Substitutions in a minibinder against a GNAT family N-acetyltransferase

The target is a GNAT family N-acetyltransferase from Bacteroidota.

Target sequence: MAEVKFQHDGEEPAAFNLFDEDKKIGEMIVEILGGDLKVYHTEVDEDQEGKGYAKLLLDAMSNYARSNQLKVIPLCTYVATQFKRHPDEYQDIWNKEVKPEF

Starting binder sequence: QEFKARSSGGKKSRRRERRERRMRKFFRSLKSAIKDLFELILYYRREFEKNGMSEEEIERAIRYIEYMLRKIIKKILKHLQRAAEAEEEEEQ

Co-folded model of the target and the binder:
């Protein structure tokens, strides 16, 4: 069963990392600053696409934001798309003051 | 005869489909990473212009940009390696 862990250290960007047992198969790269959770990139390994794994990352990030009273700035394609498709689900955590330029 | 022709045609069609699928996944993944890198750079540019950035903030921004660049390079290299491996398998 796949599991998401939030990991941050001094060398790698902070990320929600998706593991299948001990193998990292996806990541959501973030920066938390000033009450905002900025999502810069979401990825699942190419050979693991189409299995709903990106949704696990989205759910983990959303739960973290809600639990920590953070507003999410969706600067990556995946999360921006999901927020636009499901605004009622994410409006409580969506910081709309910052918009992607693409 | 006829059976051999159909079998040969089916094998080439499956190889082409796998190659096309690998290529589509690669370009989709690469395009997403490149777009997100540009959004990251543009976001940091706007933050710098609006509020300035401390040395620590600049160093962190550089680390995120470097990480995304390394990811893009790794995607390209992995794609090239997979393509080379597929060619070797077809030759065997």
């Amino acid at each position: 069963m796949a599991e998401v862990k939030f990991q941050h250290d001094g060398e790698e960007p902070a990320a929600f990392n998706l593991f299948d047992e001990d193998k990292k198969i996806g990541e959501m790269i973030v920066e938390i600053l000033g009450g905002d959770l900025k999502v810069y990139h979401t990825e699942v390994d190419e050979d693991q696409e189409g299995k709903g794994y990106a949704k696990l990352l989205l759910d983990a990030m959303s739960n973290y934001a809600r639990s920590n009273q953070l507003k999410v700035i969706p600067l990556c394609t995946y999360v921006a798309t999901q927020f636009k498709r499901h605004p009622d689900e994410y409006q409580d955590i969506w910081n709309k003051e910052v918009k992607p330029e693409f | 005869q006829e059976f051999k022709a159909r079998s040969s045609g089916g094998k080439k069609s499956r190889r082409r489909e796998r190659r096309e699928r690998r290529m589509r996944k690669f370009f989709r993944s690469l395009k997403s990473a490149i777009k997100d890198l540009f959004e990251l750079i543009l976001y940091y540019r706007r933050e710098f212009e609006k509020n300035g950035m401390s040395e620590e903030e600049i160093e962190r921004a550089i680390r995120y940009i470097e990480y995304m660049l390394r990811k893009i390079i790794k995607k390209i290299l992995k794609h090239l390696q997979r393509a080379a491996e597929a060619e070797e398998e077809e030759e065997q």

All structures and binding outcomes here are computed predictions, and none has been measured.

Round 1. The starting design is the template, meaning the best design so far. Its first helix receives arginine in place of Ala33, which grazes the target's His41, and phenylalanine in place of Tyr43, which hydrogen-bonds to the target's Lys38 and packs against Lys38, Leu75 and Val98. Together these substitutions are predicted to disfavor binding. Phe43 keeps the packing without the hydrogen bond. Arg33 forms salt bridges with the target's Glu27 and Glu43, while the binder's Lys71 stops packing on His41 and Glu43. Arginine may be crowding a site already served, but the two effects cannot be separated.

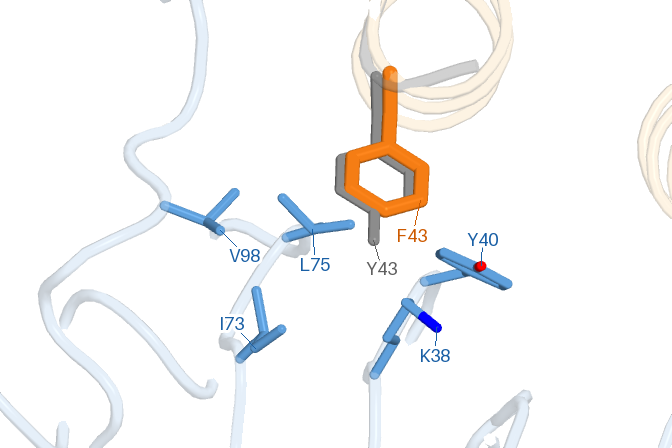
Phenylalanine in place of Tyr43 near the target's Lys38, Leu75 and Val98, with the old side chain gray, the new one orange and target residues blue. These views use one predicted model apiece and draw its polar contacts as dashes; a bond that most other predictions lack is treated as absent in the text.

Round 2. Lysine goes in place of Ser29, which rests on the target's Glu46, and glutamine in place of Asp36, which hydrogen-bonds to the target's His41 and Thr77 and packs against Cys76. Following these substitutions, the target is expected to be bound far worse than by the template. Lys29 gains a salt bridge to the target's Glu49 as the binder's Arg28 loses its own, and Gln36 makes only glancing contacts. The lost hydrogen bonds are the likelier cause, though neither change is isolated.

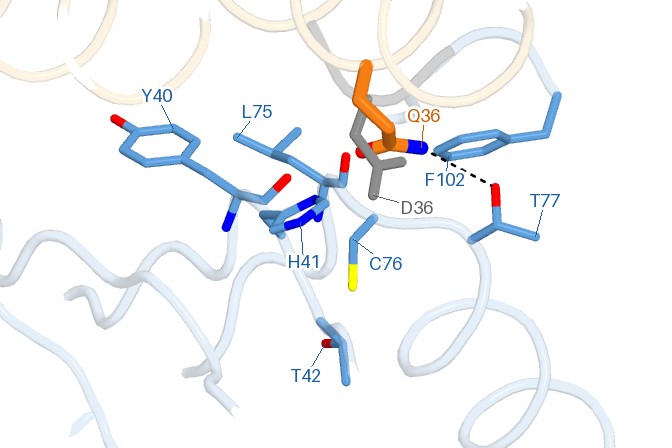
Glutamine in place of Asp36, with the target's His41, Cys76 and Thr77.

Round 3. Aspartate goes in place of Glu39, which lies along the target's tail, Pro100 to Phe102, and hydrogen-bonds to its backbone. In the second helix, leucine goes in place of Tyr64, which packs against the target's Pro13, Ile29, Val30, Glu31 and Tyr40 and hydrogen-bonds to the backbone of Ala14 and Val30. The pair likely makes a looser binder than the template. Asp39 only brushes the target's Leu75, and Leu64 keeps just Pro13 and Tyr40. Either shortened side chain could be responsible.

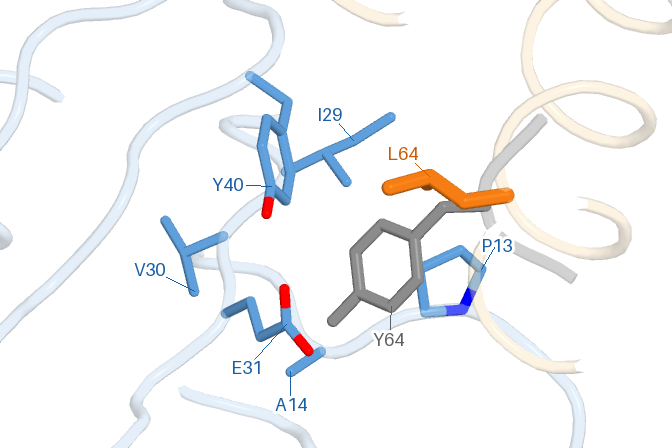
Leucine in place of Tyr64, with the target's Pro13, Ile29, Val30 and Tyr40.

Round 4. Arginine goes in place of Leu42, which packs against the target's Glu101 and Phe102. The modeled complex suggests that binding is about the same, so the template stays. Arg42 forms a salt bridge with Glu101, but it and the binder's Lys35 and Phe38 no longer pack on Phe102. The new charge pair may simply offset the lost packing.

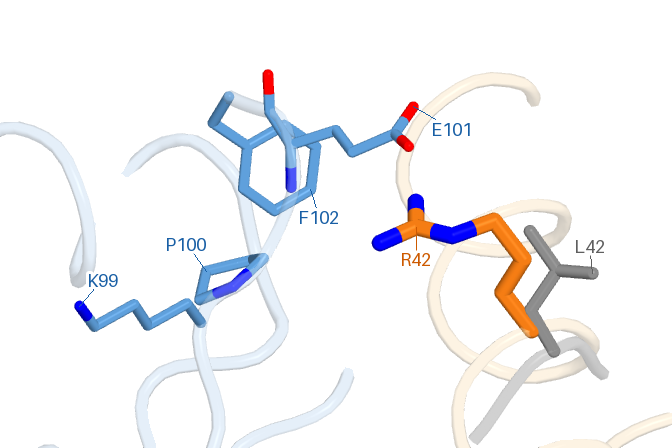
Arginine in place of Leu42, beside the target's Glu101 and Phe102.

Round 5. Serine goes in place of Glu39, the binder residue that runs along the target's tail. This change leaves predicted affinity essentially unaltered and is not kept. Ser39 still packs on Phe102 and finds a hydrogen bond to the backbone of the target's Leu75. Glutamate's bonds to the tail thus appear replaceable, which shifts suspicion for round 3 toward Leu64, although aspartate need not behave like serine.

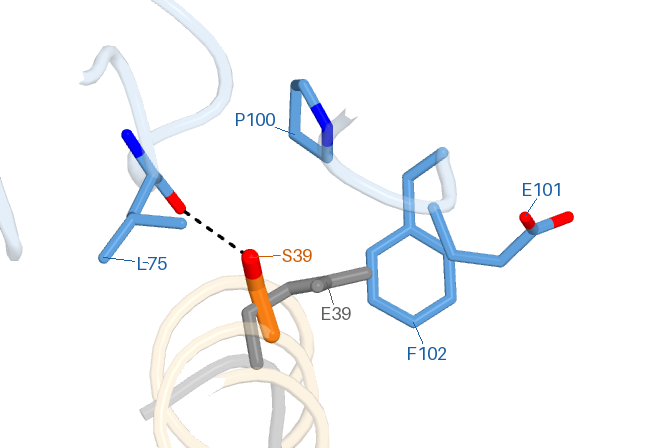
Serine in place of Glu39, with the target's Leu75 and Pro100 to Phe102.

Round 6. Isoleucine goes in place of Lys35, which packs on the target's Phe102, and arginine in place of Tyr44, which hydrogen-bonds to the target's Glu31 and Tyr40. These substitutions are predicted to favor binding, and both enter the template. Ile35 packs against Thr77 as well as Phe102, and Arg44 forms a salt bridge with Glu31. A nonpolar group suits an aromatic neighbor and a positive charge suits a carboxylate, so either could contribute. The gain comes even though the binder's Tyr43 loses its hydrogen bond to Lys38.

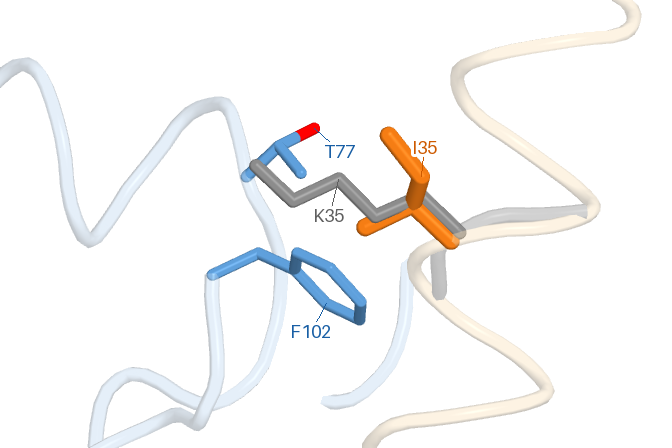
Isoleucine in place of Lys35, next to the target's Thr77 and Phe102.

Round 7. Methionine goes in place of Phe26, which grazes the target's Glu46, and phenylalanine in place of Tyr64, whose hydroxyl reaches the target's backbone at Ala14 and Val30. Following these substitutions, the target is expected to be bound far worse than by the template. Met26 remains peripheral. Phe64 keeps most of the ring's packing but cannot make the two hydrogen bonds. That points to the missing hydroxyl, without excluding a cost from Met26.

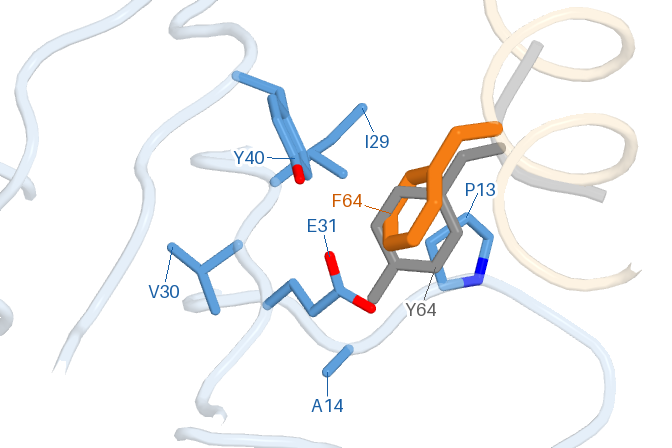
Phenylalanine in place of Tyr64, with the target's Pro13, Ala14, Ile29 and Val30.

Round 8. Arginine goes in place of Lys25, a first-helix residue in only slight contact with the target's Glu46 and Glu49. This likely makes the binder neither tighter nor looser, and the template is unchanged. Arg25 is just as marginal, although the binder's Ser29 regains its contact with Glu46. Exchanging one positive side chain for another at the rim probably offers little.

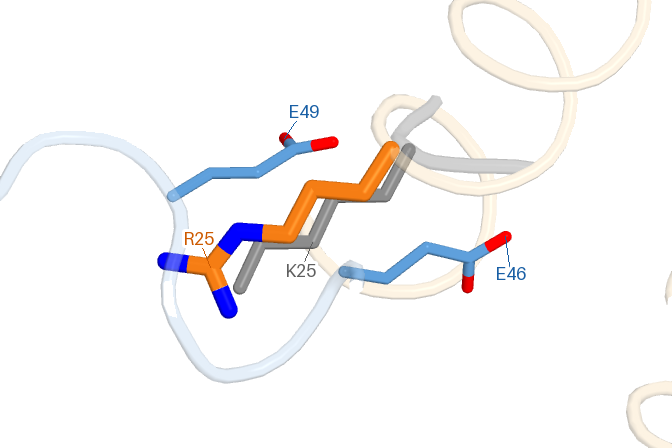
Arginine in place of Lys25, near the target's Glu46 and Glu49.

Round 9. Histidine goes in place of Asp36, which bonds to the target's His41 and to both the side chain and backbone of Thr77. The modeled complex suggests that this greatly loosens binding. His36 still packs on Cys76 and bonds to the backbone of the target's Tyr40, but the original hydrogen bonds vanish, and the binder's Ile35 loses Thr77 and Phe102. As with glutamine in round 2, a larger polar group seems unable to stand in for a compact carboxylate.

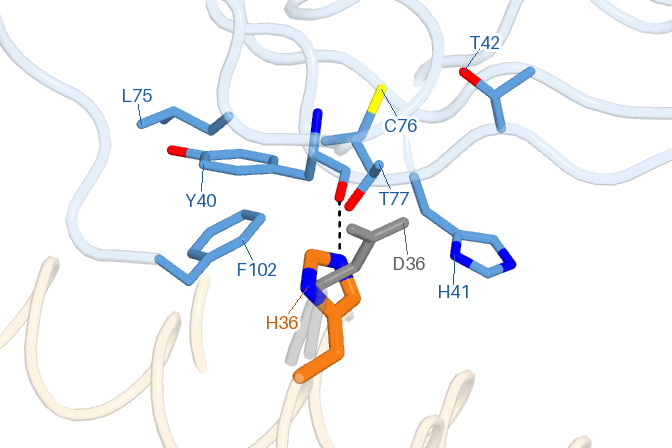
Histidine in place of Asp36, with the target's Tyr40, His41, Cys76 and Thr77.

Round 10. Histidine goes in place of Arg44, which forms a salt bridge with the target's Glu31. The change does not appreciably alter predicted affinity, so arginine stays. His44 gives up the salt bridge but packs against and hydrogen-bonds to the target's Tyr40. The charge pair therefore seems dispensable when another polar contact takes its place.

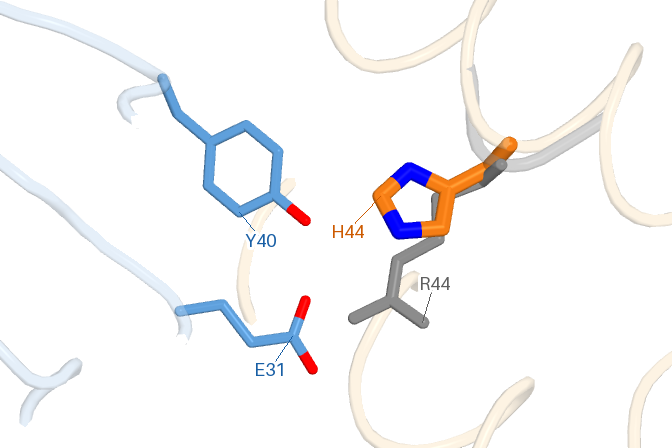
Histidine in place of Arg44, with the target's Glu31 and Tyr40.

Round 11. Leucine goes in place of Arg44, the binder's partner for the target's Glu31. This substitution is predicted to disfavor binding strongly. The variant yields no reliable model of the complex, so its contacts cannot be read. Tyrosine, arginine and histidine all make polar contacts with Glu31 or Tyr40 from this position, and leucine's inability to do so is a plausible explanation.

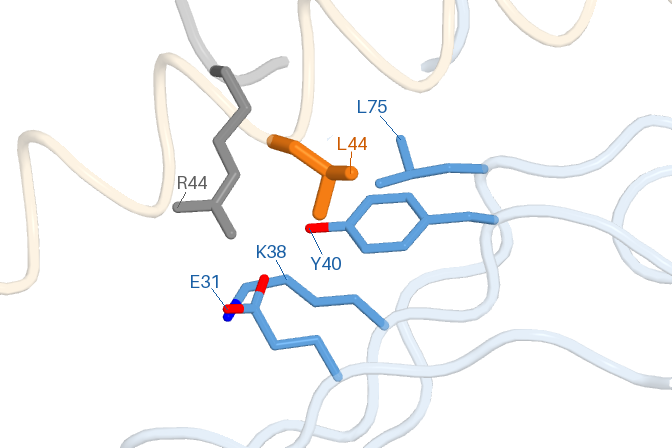
Leucine in place of Arg44, laid onto the template's pose near the target's Glu31 and Tyr40.

Round 12. Leucine goes in place of Tyr43, which packs against the target's Lys38, Leu75 and Val98, and lysine in place of Arg44, which pairs with the target's Glu31. Following these substitutions, the target is expected to be bound far worse than by the template. Again no trustworthy arrangement emerges. Leucine may cover less surface than the ring, or lysine may lack arginine's hydrogen-bonding geometry. Keeping the positive charge is not enough in this pair.

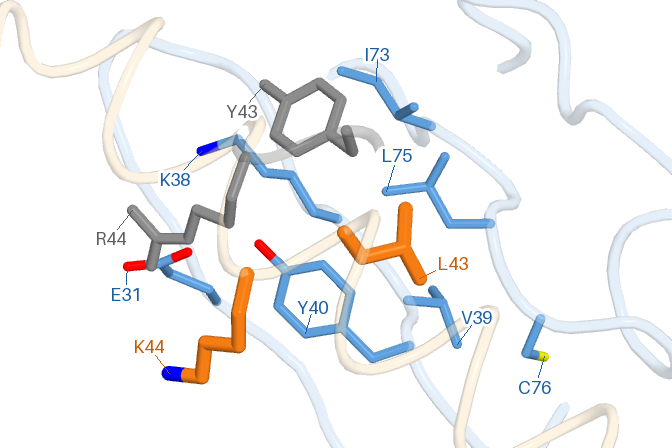
Leucine in place of Tyr43 and lysine in place of Arg44, laid onto the template's pose near the target's Glu31, Lys38, Tyr40 and Leu75.

Round 13. Lysine goes in place of Ser7, a loop residue with no lasting target contact, and arginine in place of Lys25, which skims the target's Glu46 and Glu49. The binder is likely neither tighter nor looser, and neither substitution is kept. Lys7 makes no lasting contact either, and Arg25 behaves as in round 8. Extra positive charge presumably does little without a partner in reach.

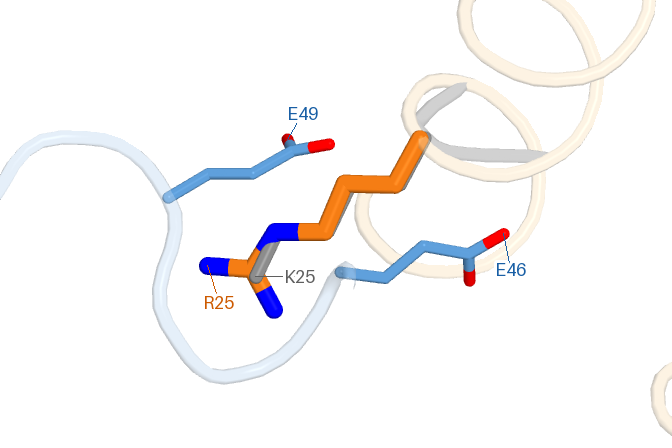
Arginine in place of Lys25, with the target's Glu46 and Glu49.

Round 14. Methionine goes in place of the binder's Leu40, which packs against the target's Tyr40. The modeled complex suggests that this tightens binding, and Met40 joins the template. It packs on the same ring, while the binder's Arg44 now also packs there and Ser29 touches the target's Glu46 again. The flexible, unbranched side chain may fit the ring better and leave room for arginine, though the contacts only partly explain the gain.

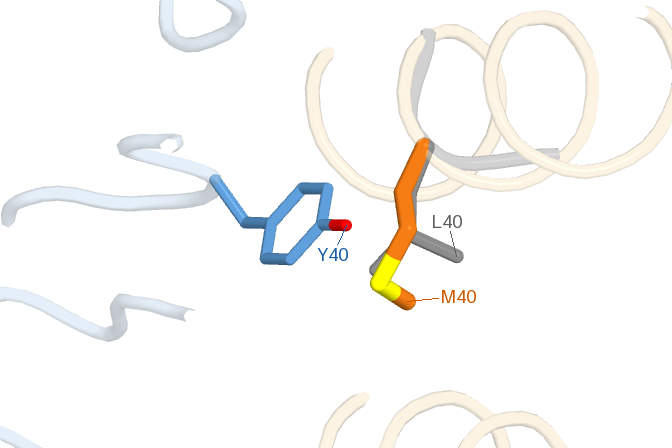
Methionine in place of the binder's Leu40, against the target's Tyr40.

Round 15. Glutamate goes in place of Tyr64, which sits among the target's Pro13, Ile29, Val30, Glu31 and Tyr40. The change sharply decreases predicted affinity. Glu64 keeps only the packing on Pro13, loses both backbone hydrogen bonds and brings a negative charge close to Glu31. Lost packing and repulsion probably compound each other.

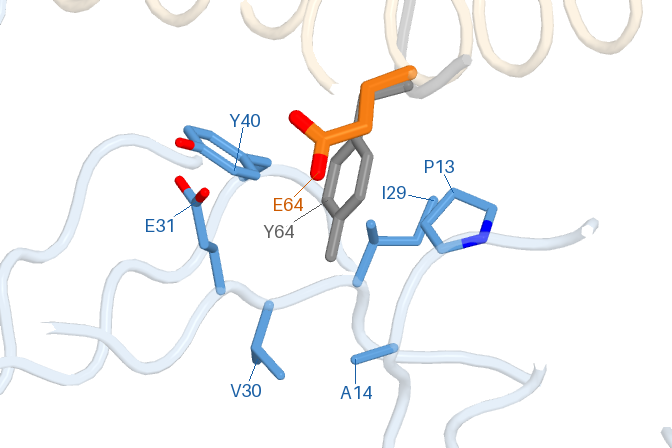
Glutamate in place of Tyr64, with the target's Pro13, Ile29 and Glu31.

Round 16. Phenylalanine alone goes in place of Tyr64, removing the hydroxyl that bonds to the backbone of the target's Ala14 and Val30. This is predicted to disfavor binding. Phe64 packs on Pro13, Ile29 and Tyr40, but loses the hydrogen bonds and the packing on Val30 and Glu31. The hydroxyl thus appears to matter in its own right. The larger drop in round 7 could reflect Met26 or the different template.

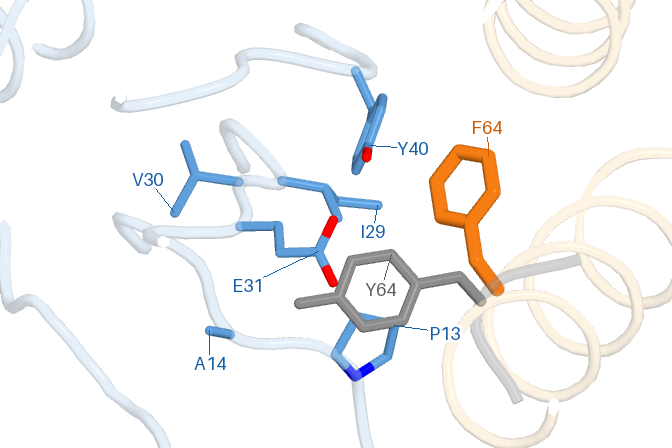
Phenylalanine in place of Tyr64, with the target's Ala14, Ile29, Val30 and Tyr40.

Round 17. Arginine goes in place of Leu42, which in this template packs only on the target's Glu101. The target is expected to be bound about as well as before, and leucine stays. Arg42 packs on Glu101 without a salt bridge, while the binder's Phe38 and Glu39 lose some tail contacts. Taken with rounds 4 and 5, this suggests that the tail tolerates several arrangements.

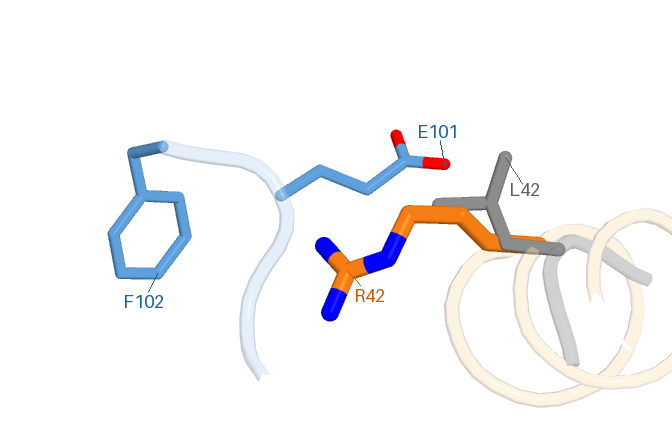
Arginine in place of Leu42, near the target's Glu101 and Phe102.

Round 18. Isoleucine goes in place of Asp36, which hydrogen-bonds to the target's His41 and Thr77, and valine in place of Met40, which packs on the target's Tyr40. The pair likely makes a far looser binder than the template. No dependable complex is predicted. Isoleucine cannot supply aspartate's hydrogen bonds, valine may fall short of the ring, and both β-branched residues are poor helix formers, so the cause remains unassigned.

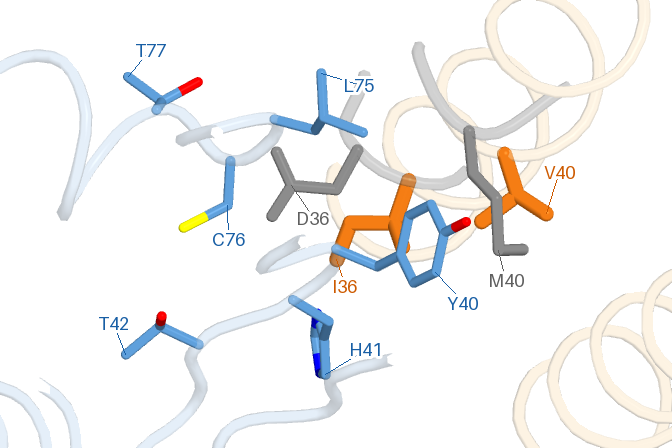
Isoleucine in place of Asp36 and valine in place of Met40, laid onto the template's pose near the target's Tyr40, His41 and Thr77.

The best design is the template from round 14, carrying Ile35, Met40 and Arg44. Its interface is modeled with confidence, and it is predicted to bind far better than the starting design.

Final binder sequence: QEFKARSSGGKKSRRRERRERRMRKFFRSLKSAIIDLFEMILYRRREFEKNGMSEEEIERAIRYIEYMLRKIIKKILKHLQRAAEAEEEEEQ

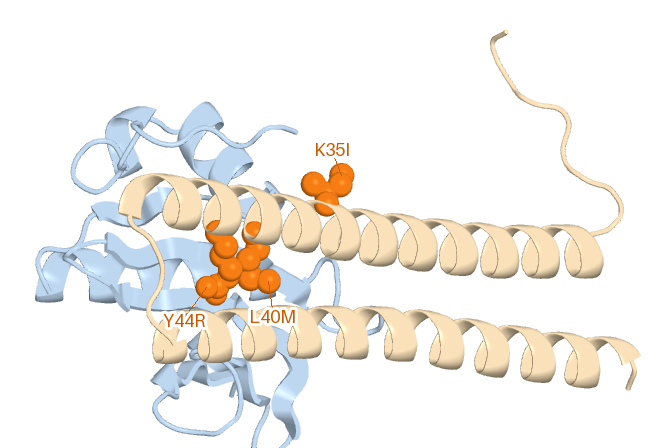
The whole final complex, with the target pale blue, the binder pale orange and the side chains that differ from the start as orange spheres.

The predictions favor two binder anchors above all: aspartate at 36, bonding to the target's His41 and Thr77, and tyrosine at 64, packing around Pro13 and Ile29 while its hydroxyl reaches the backbone. They also favor methionine at 40 against the target's Tyr40, and arginine or histidine at 44 for polar contact with Glu31 or Tyr40. Isoleucine at 35 and tyrosine at 43 are worth keeping, though neither is tested alone. The binder's Arg28, Arg60, Lys71, Lys75 and Arg82 pair with target glutamates, and Tyr67 and Met68 add packing, but their importance is untested. Positions 7, 25, 39 and 42 tolerate some change without predicted gain. The predictions argue against bulkier or nonpolar replacements at 36, leucine at 44, and removing the hydroxyl or adding negative charge at 64.